# Side-chain edits to a minibinder for a Porphyromonas IS200-like protein

The target was a transposase IS200-like domain-containing protein from Porphyromonas, and the sequence used may represent one domain of it.

Target sequence: MEYNRNTYFSAFYHIVFSTKDRQRFLEGDLKTNILRYMVAFVKNNHAHLIIVNGMPDHIHMLIHVSSPSFLMSDFVRELKKSTNKVLNQNYGFGGKFKWQSGYYVQSLGRSQVDSCYHYIQDQELHHRSMSFDDEWDAIMKGISKDETVLAEKQ

Starting minibinder, 68 residues: MIKVKYEMYPYPLDGKEYYKGSMLIEDKSRGLFMASSKISKNKKDLKEFEKRENKVAKKAEKAFKKEE

This is the structural model for those sequences.
Amino acid sequence: MEYNRNTYFSAFYHIVFSTKDRQRFLEGDLKTNILRYMVAFVKNNHAHLIIVNGMPDHIHMLIHVSSPSFLMSDFVRELKKSTNKVLNQNYGFGGKFKWQSGYYVQSLGRSQVDSCYHYIQDQELHHRSMSFDDEWDAIMKGISKDETVLAEKQ
Amino acid sequence: MIKVKYEMYPYPLDGKEYYKGSMLIEDKSRGLFMASSKISKNKKDLKEFEKRENKVAKKAEKAFKKEE
């Protein structure tokens, strides 16, 4: 692929996806190892990780993309496929681990990045007051006051 | 116990000199893992980033100890 030296591309994405049926598979050493794998995956797939955090049943990721050839659908599909293989082969799931079909992606303006970063960083507080199902419903229907990135879509 | 690893290194971008700070906050026994990074032309911004993230890790450790 030939690169254009005069091309400037900058995009920020908030990505969320969950385990199949919100099963709490992602705990302990397994969670930390798969999240570390995701850090390497992002770097190797032409994106820059701003922050990743995870709960036992879902992942939040904020990335910056500077390549116009980046394709979100391929990125998420390959991330899910690769991590699914690692979990089933290396952690004794025997093919029973699955991600839920589908994902959430929101593009962000630069002014929204800090609030999204803090939202992802504080995931434990959000789950103490809100389940993932409630969080997902809020994302799809509207936004709570504490999720300024999602509120700016309305 | 929560472990913190921070690295700061040159990060050339579009022919300009930037720096990148990479932070890892981890405790395998508690299943805690958070990775983050920041890019800036100013090393001071990255030192402030490190300081802020260290405070986050200290608060998390205090919260875990209260629950034990």

Every structure and outcome described here was predicted by computer, and none was measured.

The site combined a target strand, running from L49 to N53, with helices on either side. In the starting model, the binder's third strand paired with that strand through backbone hydrogen bonds from binder A35 to target V52 and from binder S37 to target I50. On one flank, binder F33 lay against the helix carrying target T32, L35, R36 and V39, while binder E26 formed a salt bridge with target R36. On the other, the binder's helix met target Y117 and Q121.

Each candidate carried one edit to the binder and was compared with the baseline, the best design up to that point. Target residues are always labelled as such, and all others belong to the binder.

## 1. D27T

With D27T, in the second strand, the modelled interface deteriorated sharply. D27 had made no lasting contact with the target, yet the candidate could not be placed reliably, so the contacts do not explain the loss. Aspartate often stabilizes nearby turns and may have helped the binder hold its shape.

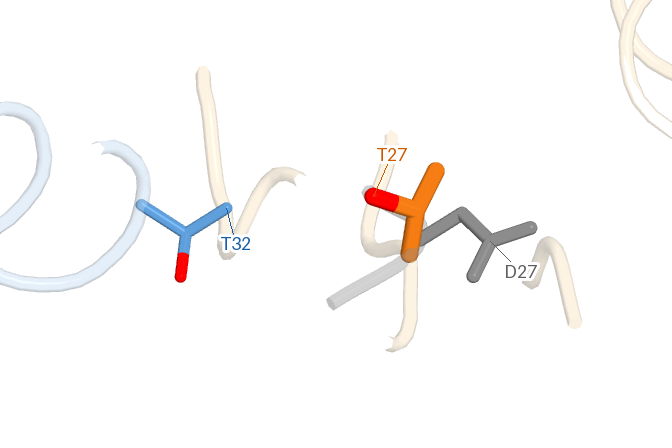
D27T overlaid on the baseline pose near target T32, with the old side chain in gray, the new one in orange and the target in blue. Only one of the repeated predictions is pictured each time, with dashes for its possible hydrogen bonds; some don't hold up in repeat predictions, and the text doesn't count them.

## 2. R52M

The helix edit R52M left the modelled interface essentially unchanged. Arginine had only grazed target Y117, and methionine found no consistent partner. In this baseline the position apparently contributed little, so removing its charge cost little. The edit was not kept.

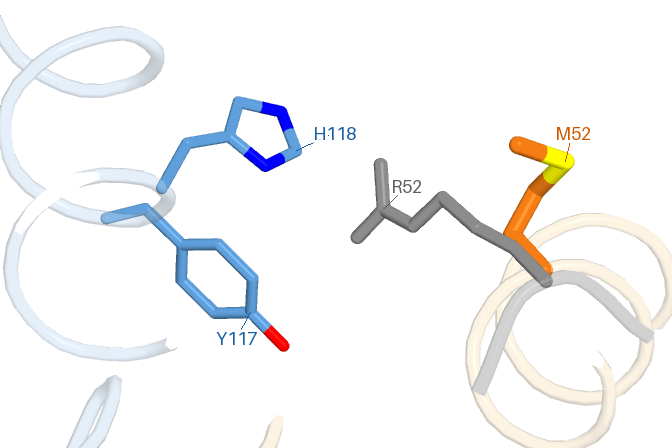
R52M with target Y117 and H118.

## 3. E53L

The modelled interface also held steady with E53L, at the next helix position. Glutamate had hydrogen-bonded to target Y117 and Q121, which the nonpolar leucine merely brushed. However, R52 took up hydrogen bonds to those same residues, and S36 gained one to the backbone of target I50. These replacements may have offset the loss. The starting design remained the baseline.

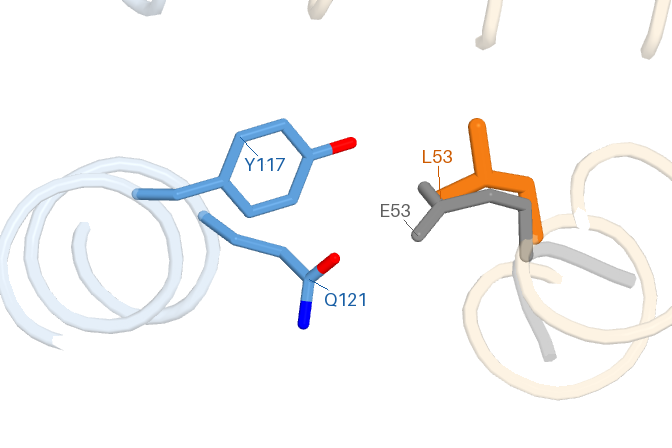
E53L with target Y117 and Q121.

## 4. V56F

V56F, a turn further along the helix, improved the modelled interface greatly. Valine and phenylalanine both rested against target Q121, but an aromatic ring offers a much broader surface to cover a glutamine side chain. Nearby, R52 gained a salt bridge with target D114 and packing against target H118. The benefit may therefore have come partly from the ring and partly from a better-seated helix. This candidate became the baseline.

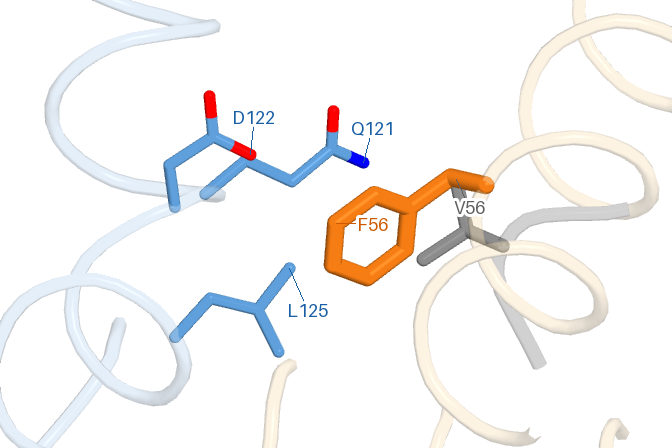
V56F with target Q121, D122 and L125.

## 5. S37L

A large deterioration of the modelled interface followed S37L in the third strand. In the baseline, serine hydrogen-bonded to target H48 and the backbone of target L49, while its own backbone paired with target I50. With leucine, no dependable binding arrangement emerged. Leucine lacks a hydroxyl and needs more room, so it probably disrupted this close polar fit. S37 was retained.

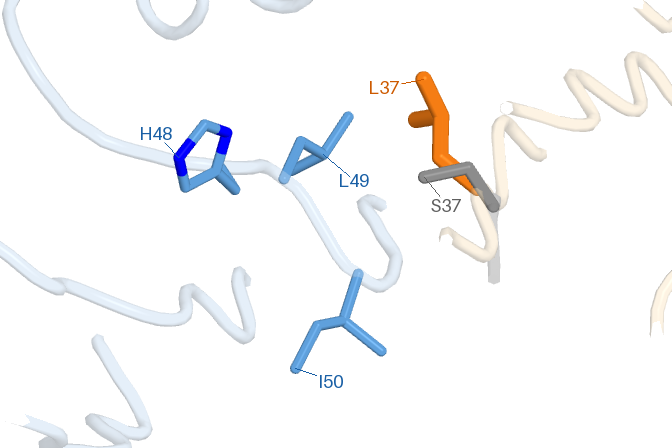
S37L with target H48, L49 and I50.

## 6. A35D

The modelled interface deteriorated with A35D, in the middle of the same strand. The backbone hydrogen bond to target V52 survived, and aspartate added a contact with target V39. Pressing a carboxylate against a hydrophobic side chain strips away water without supplying a polar partner, so the added contact was probably a liability. Alanine stayed.

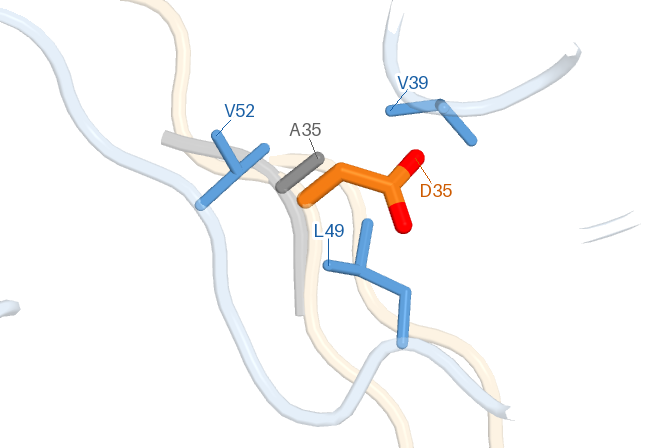
A35D with target V39, L49 and V52.

## 7. R52A

Shortening the helix arginine through R52A made the modelled interface deteriorate. The salt bridge to target D114 and the packing against target H118 disappeared, and alanine made no stable contact in their place. R52 had acquired those interactions with V56F, which may explain why it was dispensable in candidate 2 but worth keeping here.

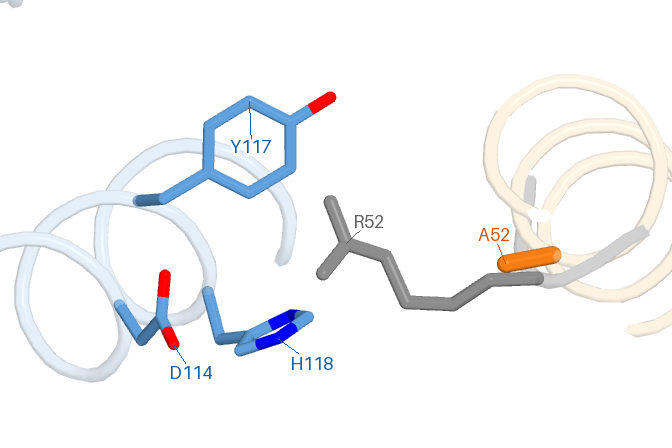
R52A with target D114, Y117 and H118.

## 8. A60L

With A60L, further along the helix, the modelled interface improved. Alanine had scarcely reached target L125, whereas leucine packed against it. The longer nonpolar side chain likely closed a gap between the helices and shielded hydrophobic surface from water. The edit joined V56F in the baseline.

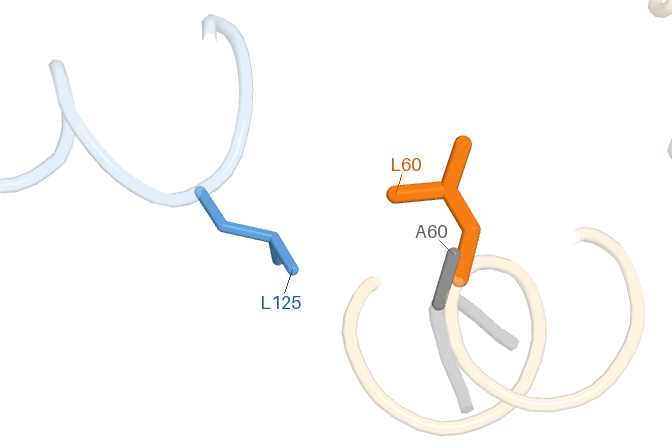
A60L with target L125.

## 9. L32R

L32R, in the third strand, caused the modelled interface to deteriorate severely. Leucine had lain against target E124, and the arginine candidate had no trustworthy pose. A positive charge beside a glutamate might look attractive, but target R36 was also in the neighbourhood. Repulsion or the loss of leucine's nonpolar packing could account for the result, and the edit was dropped.

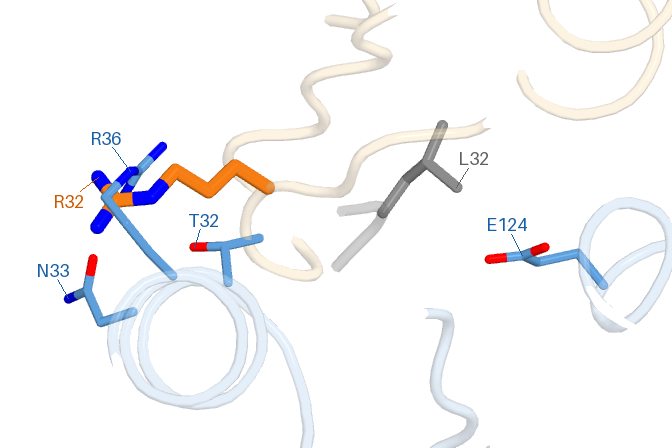
L32R overlaid on the baseline pose, with target T32, N33, R36 and E124.

## 10. R52F

The modelled interface deteriorated when R52F put an aromatic ring on the helix. Phenylalanine could not form the salt bridge with target D114, nor did it preserve the contact with target H118. Taken with R52A, this suggested that bulk was no substitute for arginine's charge and flexible reach. The baseline kept R52.

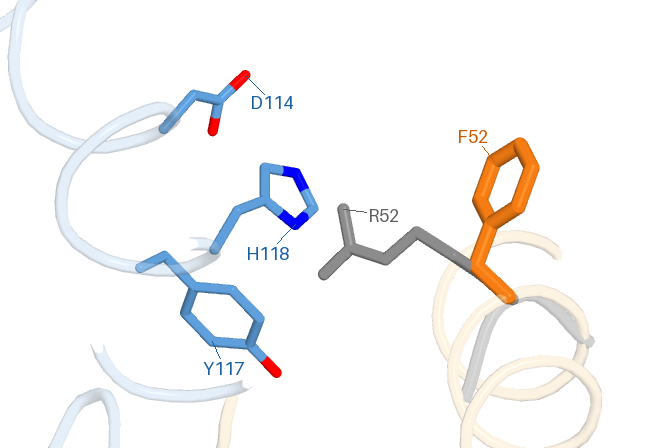
R52F with target D114, Y117 and H118.

## 11. L32K

Back in the third strand, L32K brought a steep deterioration of the modelled interface. Where the baseline had leucine packed against target E124, this candidate could not be positioned with confidence. Lysine and arginine thus fared alike, hinting that the position needed a hydrophobic side chain, perhaps for the binder's own fold as well as for the interface. L32 stayed.

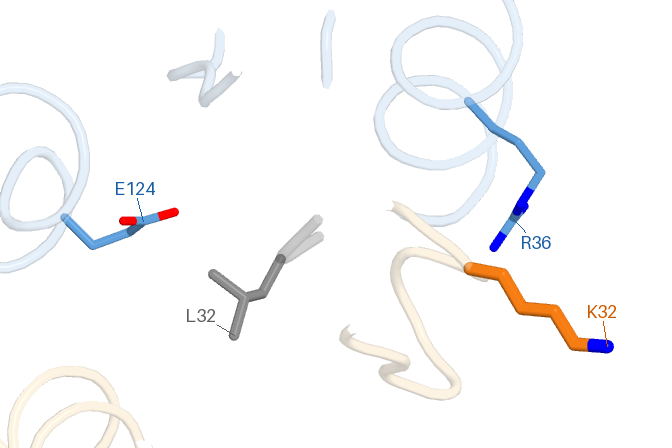
L32K overlaid on the baseline pose, with target R36 and E124.

## 12. F33P

F33P, at the next strand position, made the modelled interface deteriorate drastically. The phenylalanine ring had covered target T32, L35, R36 and V39, and no convincing complex was predicted with proline. Proline is too small to span that patch, and its constrained backbone, which lacks an amide hydrogen, suits strands poorly. This discarded candidate could not separate lost packing from a distorted strand.

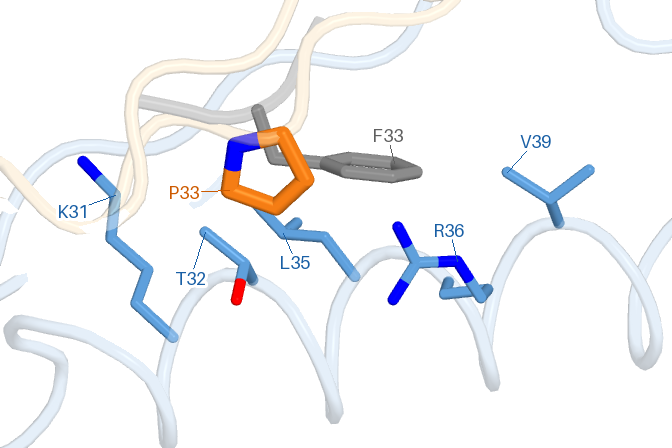
F33P overlaid on the baseline pose, with target K31, T32, L35, R36 and V39.

## 13. M34Y

The modelled interface deteriorated greatly with M34Y, also in the third strand. Tyrosine kept methionine's contacts with target I51, N53 and Q121 and even added a hydrogen bond to that glutamine, so the contacts alone do not account for the outcome. One possibility is that the rigid ring fitted poorly between the target's strand and helix. The edit was set aside.

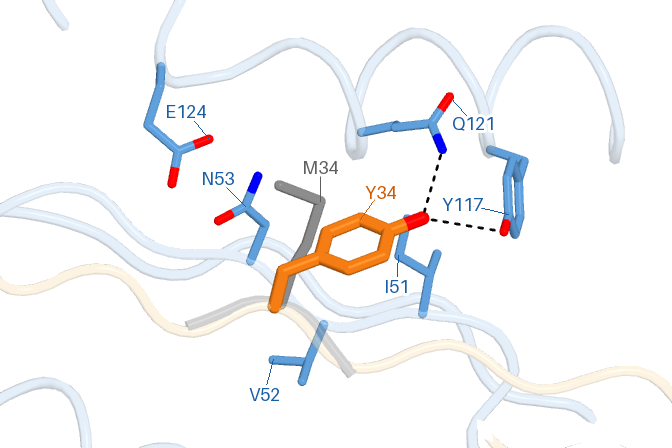
M34Y with target I51, V52, N53, Y117, Q121 and E124.

## 14. L60F

Enlarging the helix leucine through L60F produced a large deterioration of the modelled interface. Leucine had packed against target L125, but phenylalanine lay against target E124 instead, exchanging a hydrophobic partner for a charged one. Alanine had seemed too short here, and the ring was probably too large or too flat for the same spot. L60 was kept.

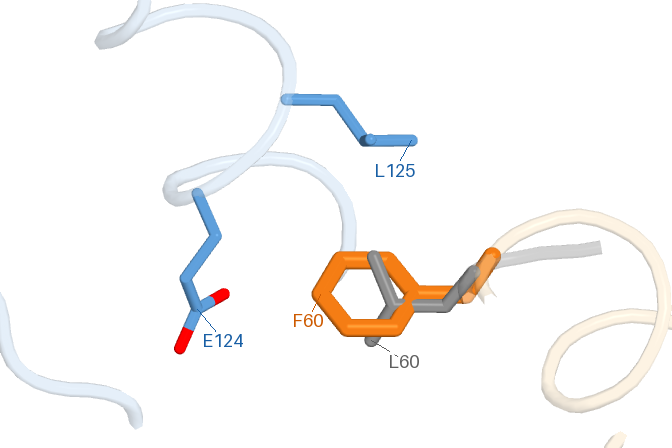
L60F with target E124 and L125.

## 15. E53M

With E53M in the helix, the modelled interface deteriorated. Methionine still packed against target Y117 but lost glutamate's hydrogen bonds to target Y117 and Q121. S36 gained a hydrogen bond to the backbone of target I50, while R52 lost its salt bridge with target D114.

In candidate 3, R52 had taken over the hydrogen bonds that a nonpolar residue at position 53 could not make. No such compensation appeared here, which may explain the different outcomes. E53 remained.

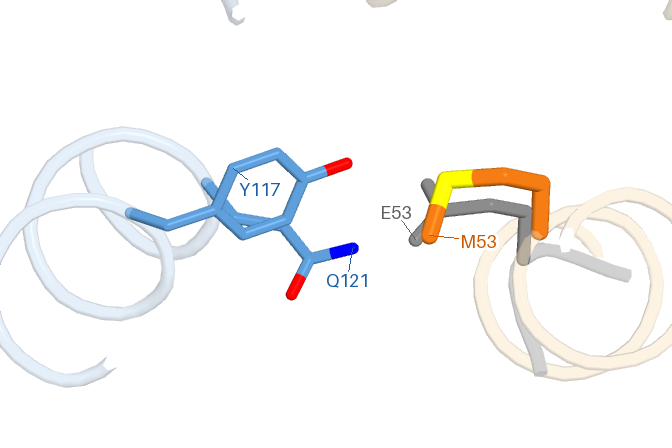
E53M with target Y117 and Q121.

## 16. M34K

The strand edit M34K made the modelled interface deteriorate sharply. Lysine still touched target N53 and Q121 and formed a salt bridge with target E124, but it gave up the packing against target I51. The ion pair apparently could not repay the loss of that hydrophobic contact and the cost of bringing a charge into the interface. The baseline was unchanged.

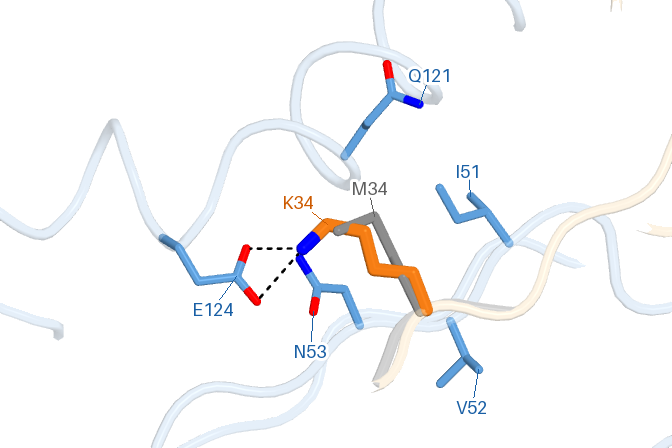
M34K with target I51, V52, N53, Q121 and E124.

## 17. A35N

A severe deterioration of the modelled interface came with A35N. Alanine had paired with the backbone of target V52, whereas the asparagine candidate found no reliable placement. Because neutral asparagine also fared badly, charge alone was unlikely to explain the trouble with aspartate. A larger polar group probably fitted poorly beside the paired strands, and A35 was retained.

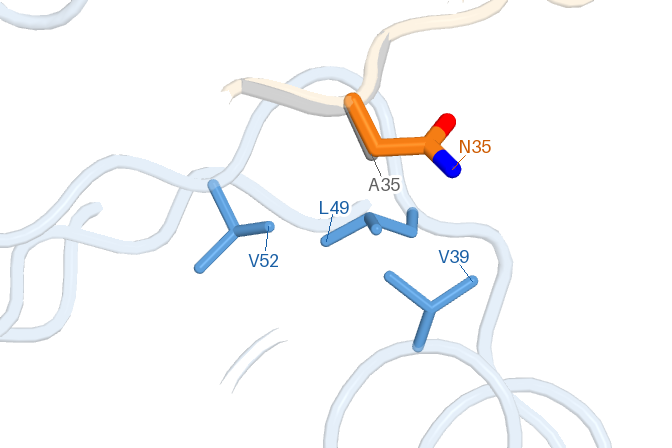
A35N overlaid on the baseline pose, with target V39, L49 and V52.

## 18. F64H

Near the end of the helix, F64H made no appreciable difference to the modelled interface. Histidine preserved the packing against target E124 and added a hydrogen bond to it, while L32 lost its contact with that same residue. The gain and loss may have cancelled, and the edit was not carried forward.

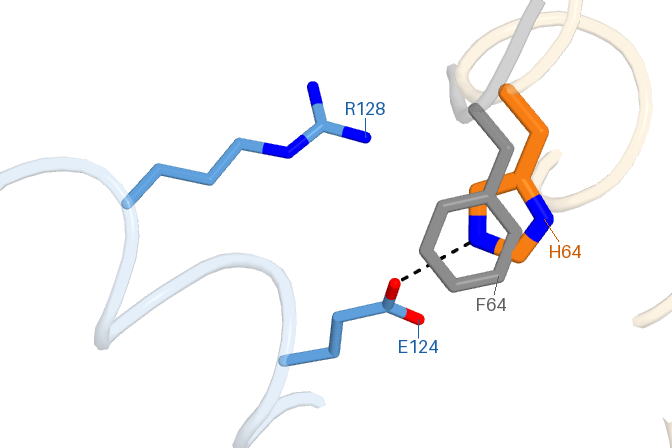
F64H with target E124 and R128.

## 19. M34I

The modelled interface improved with M34I in the third strand. Isoleucine kept the packing against target I51 and N53 but no longer reached target Q121, so additional contact was not the explanation. Its branched side chain favors strand geometry and is less flexible than methionine's, which may have steadied the pairing. Together with the tyrosine and lysine results, this pointed to a preference for a compact aliphatic residue. The edit entered the baseline.

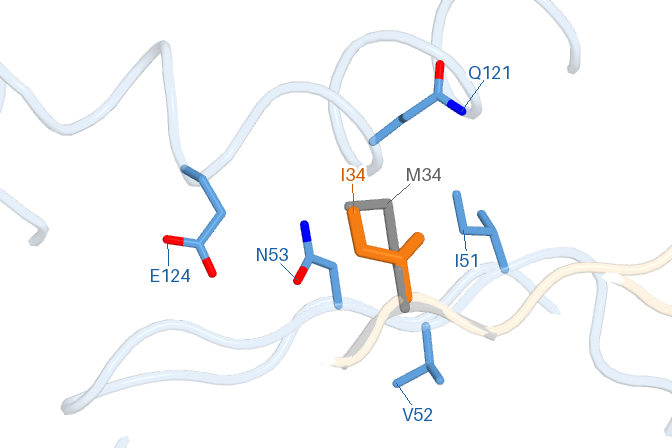
M34I with target I51, V52, N53, Q121 and E124.

## The final design

The best design overall was candidate 19, which combined V56F, A60L and M34I. Its modelled interface was greatly improved over the start, and its pose was predicted with confidence.

Final sequence: MIKVKYEMYPYPLDGKEYYKGSMLIEDKSRGLFIASSKISKNKKDLKEFEKRENKFAKKLEKAFKKEE

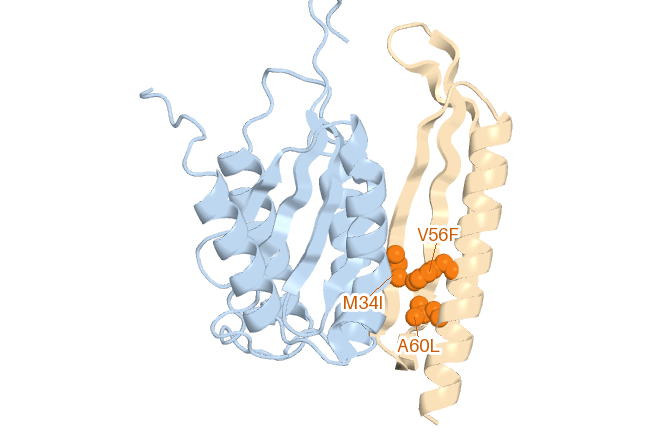
The whole final complex, with the target in pale blue, the binder in pale orange and the side chains of I34, F56 and L60 as orange spheres.

## What this target wants from a binder

The predictions favor a binder strand that pairs with the backbone of target I50 and V52, with small side chains at the pairing positions: alanine at 35 and serine at 37. Between them, S36 hydrogen-bonded to target Y117. The preceding stretch did best with hydrophobic residues: leucine at 32, phenylalanine at 33 over the patch around target L35 and V39, and isoleucine at 34 against target I51.

Along the binder's helix, the predictions favor polar contacts followed by well-fitted nonpolar ones. Arginine at 52 reached target D114 and H118, glutamate at 53 hydrogen-bonded to target Y117 and Q121, phenylalanine at 56 covered target Q121, and leucine at 60 met target L125. Salt bridges from E26 to target R36 and from E67 to target R128 also appeared in the final model, although no edit tested them.

The predictions argue against positive charge at 32 or 34, proline at 33, larger polar residues at 35, leucine at 37, and aromatic rings at 34 or 60. They also favor preserving R52 and E53 once F56 is present, and keeping D27 despite its lack of a steady target contact. Across the site, they favor a side chain whose size and polarity fit its surroundings over one that merely adds a hydrogen bond or salt bridge.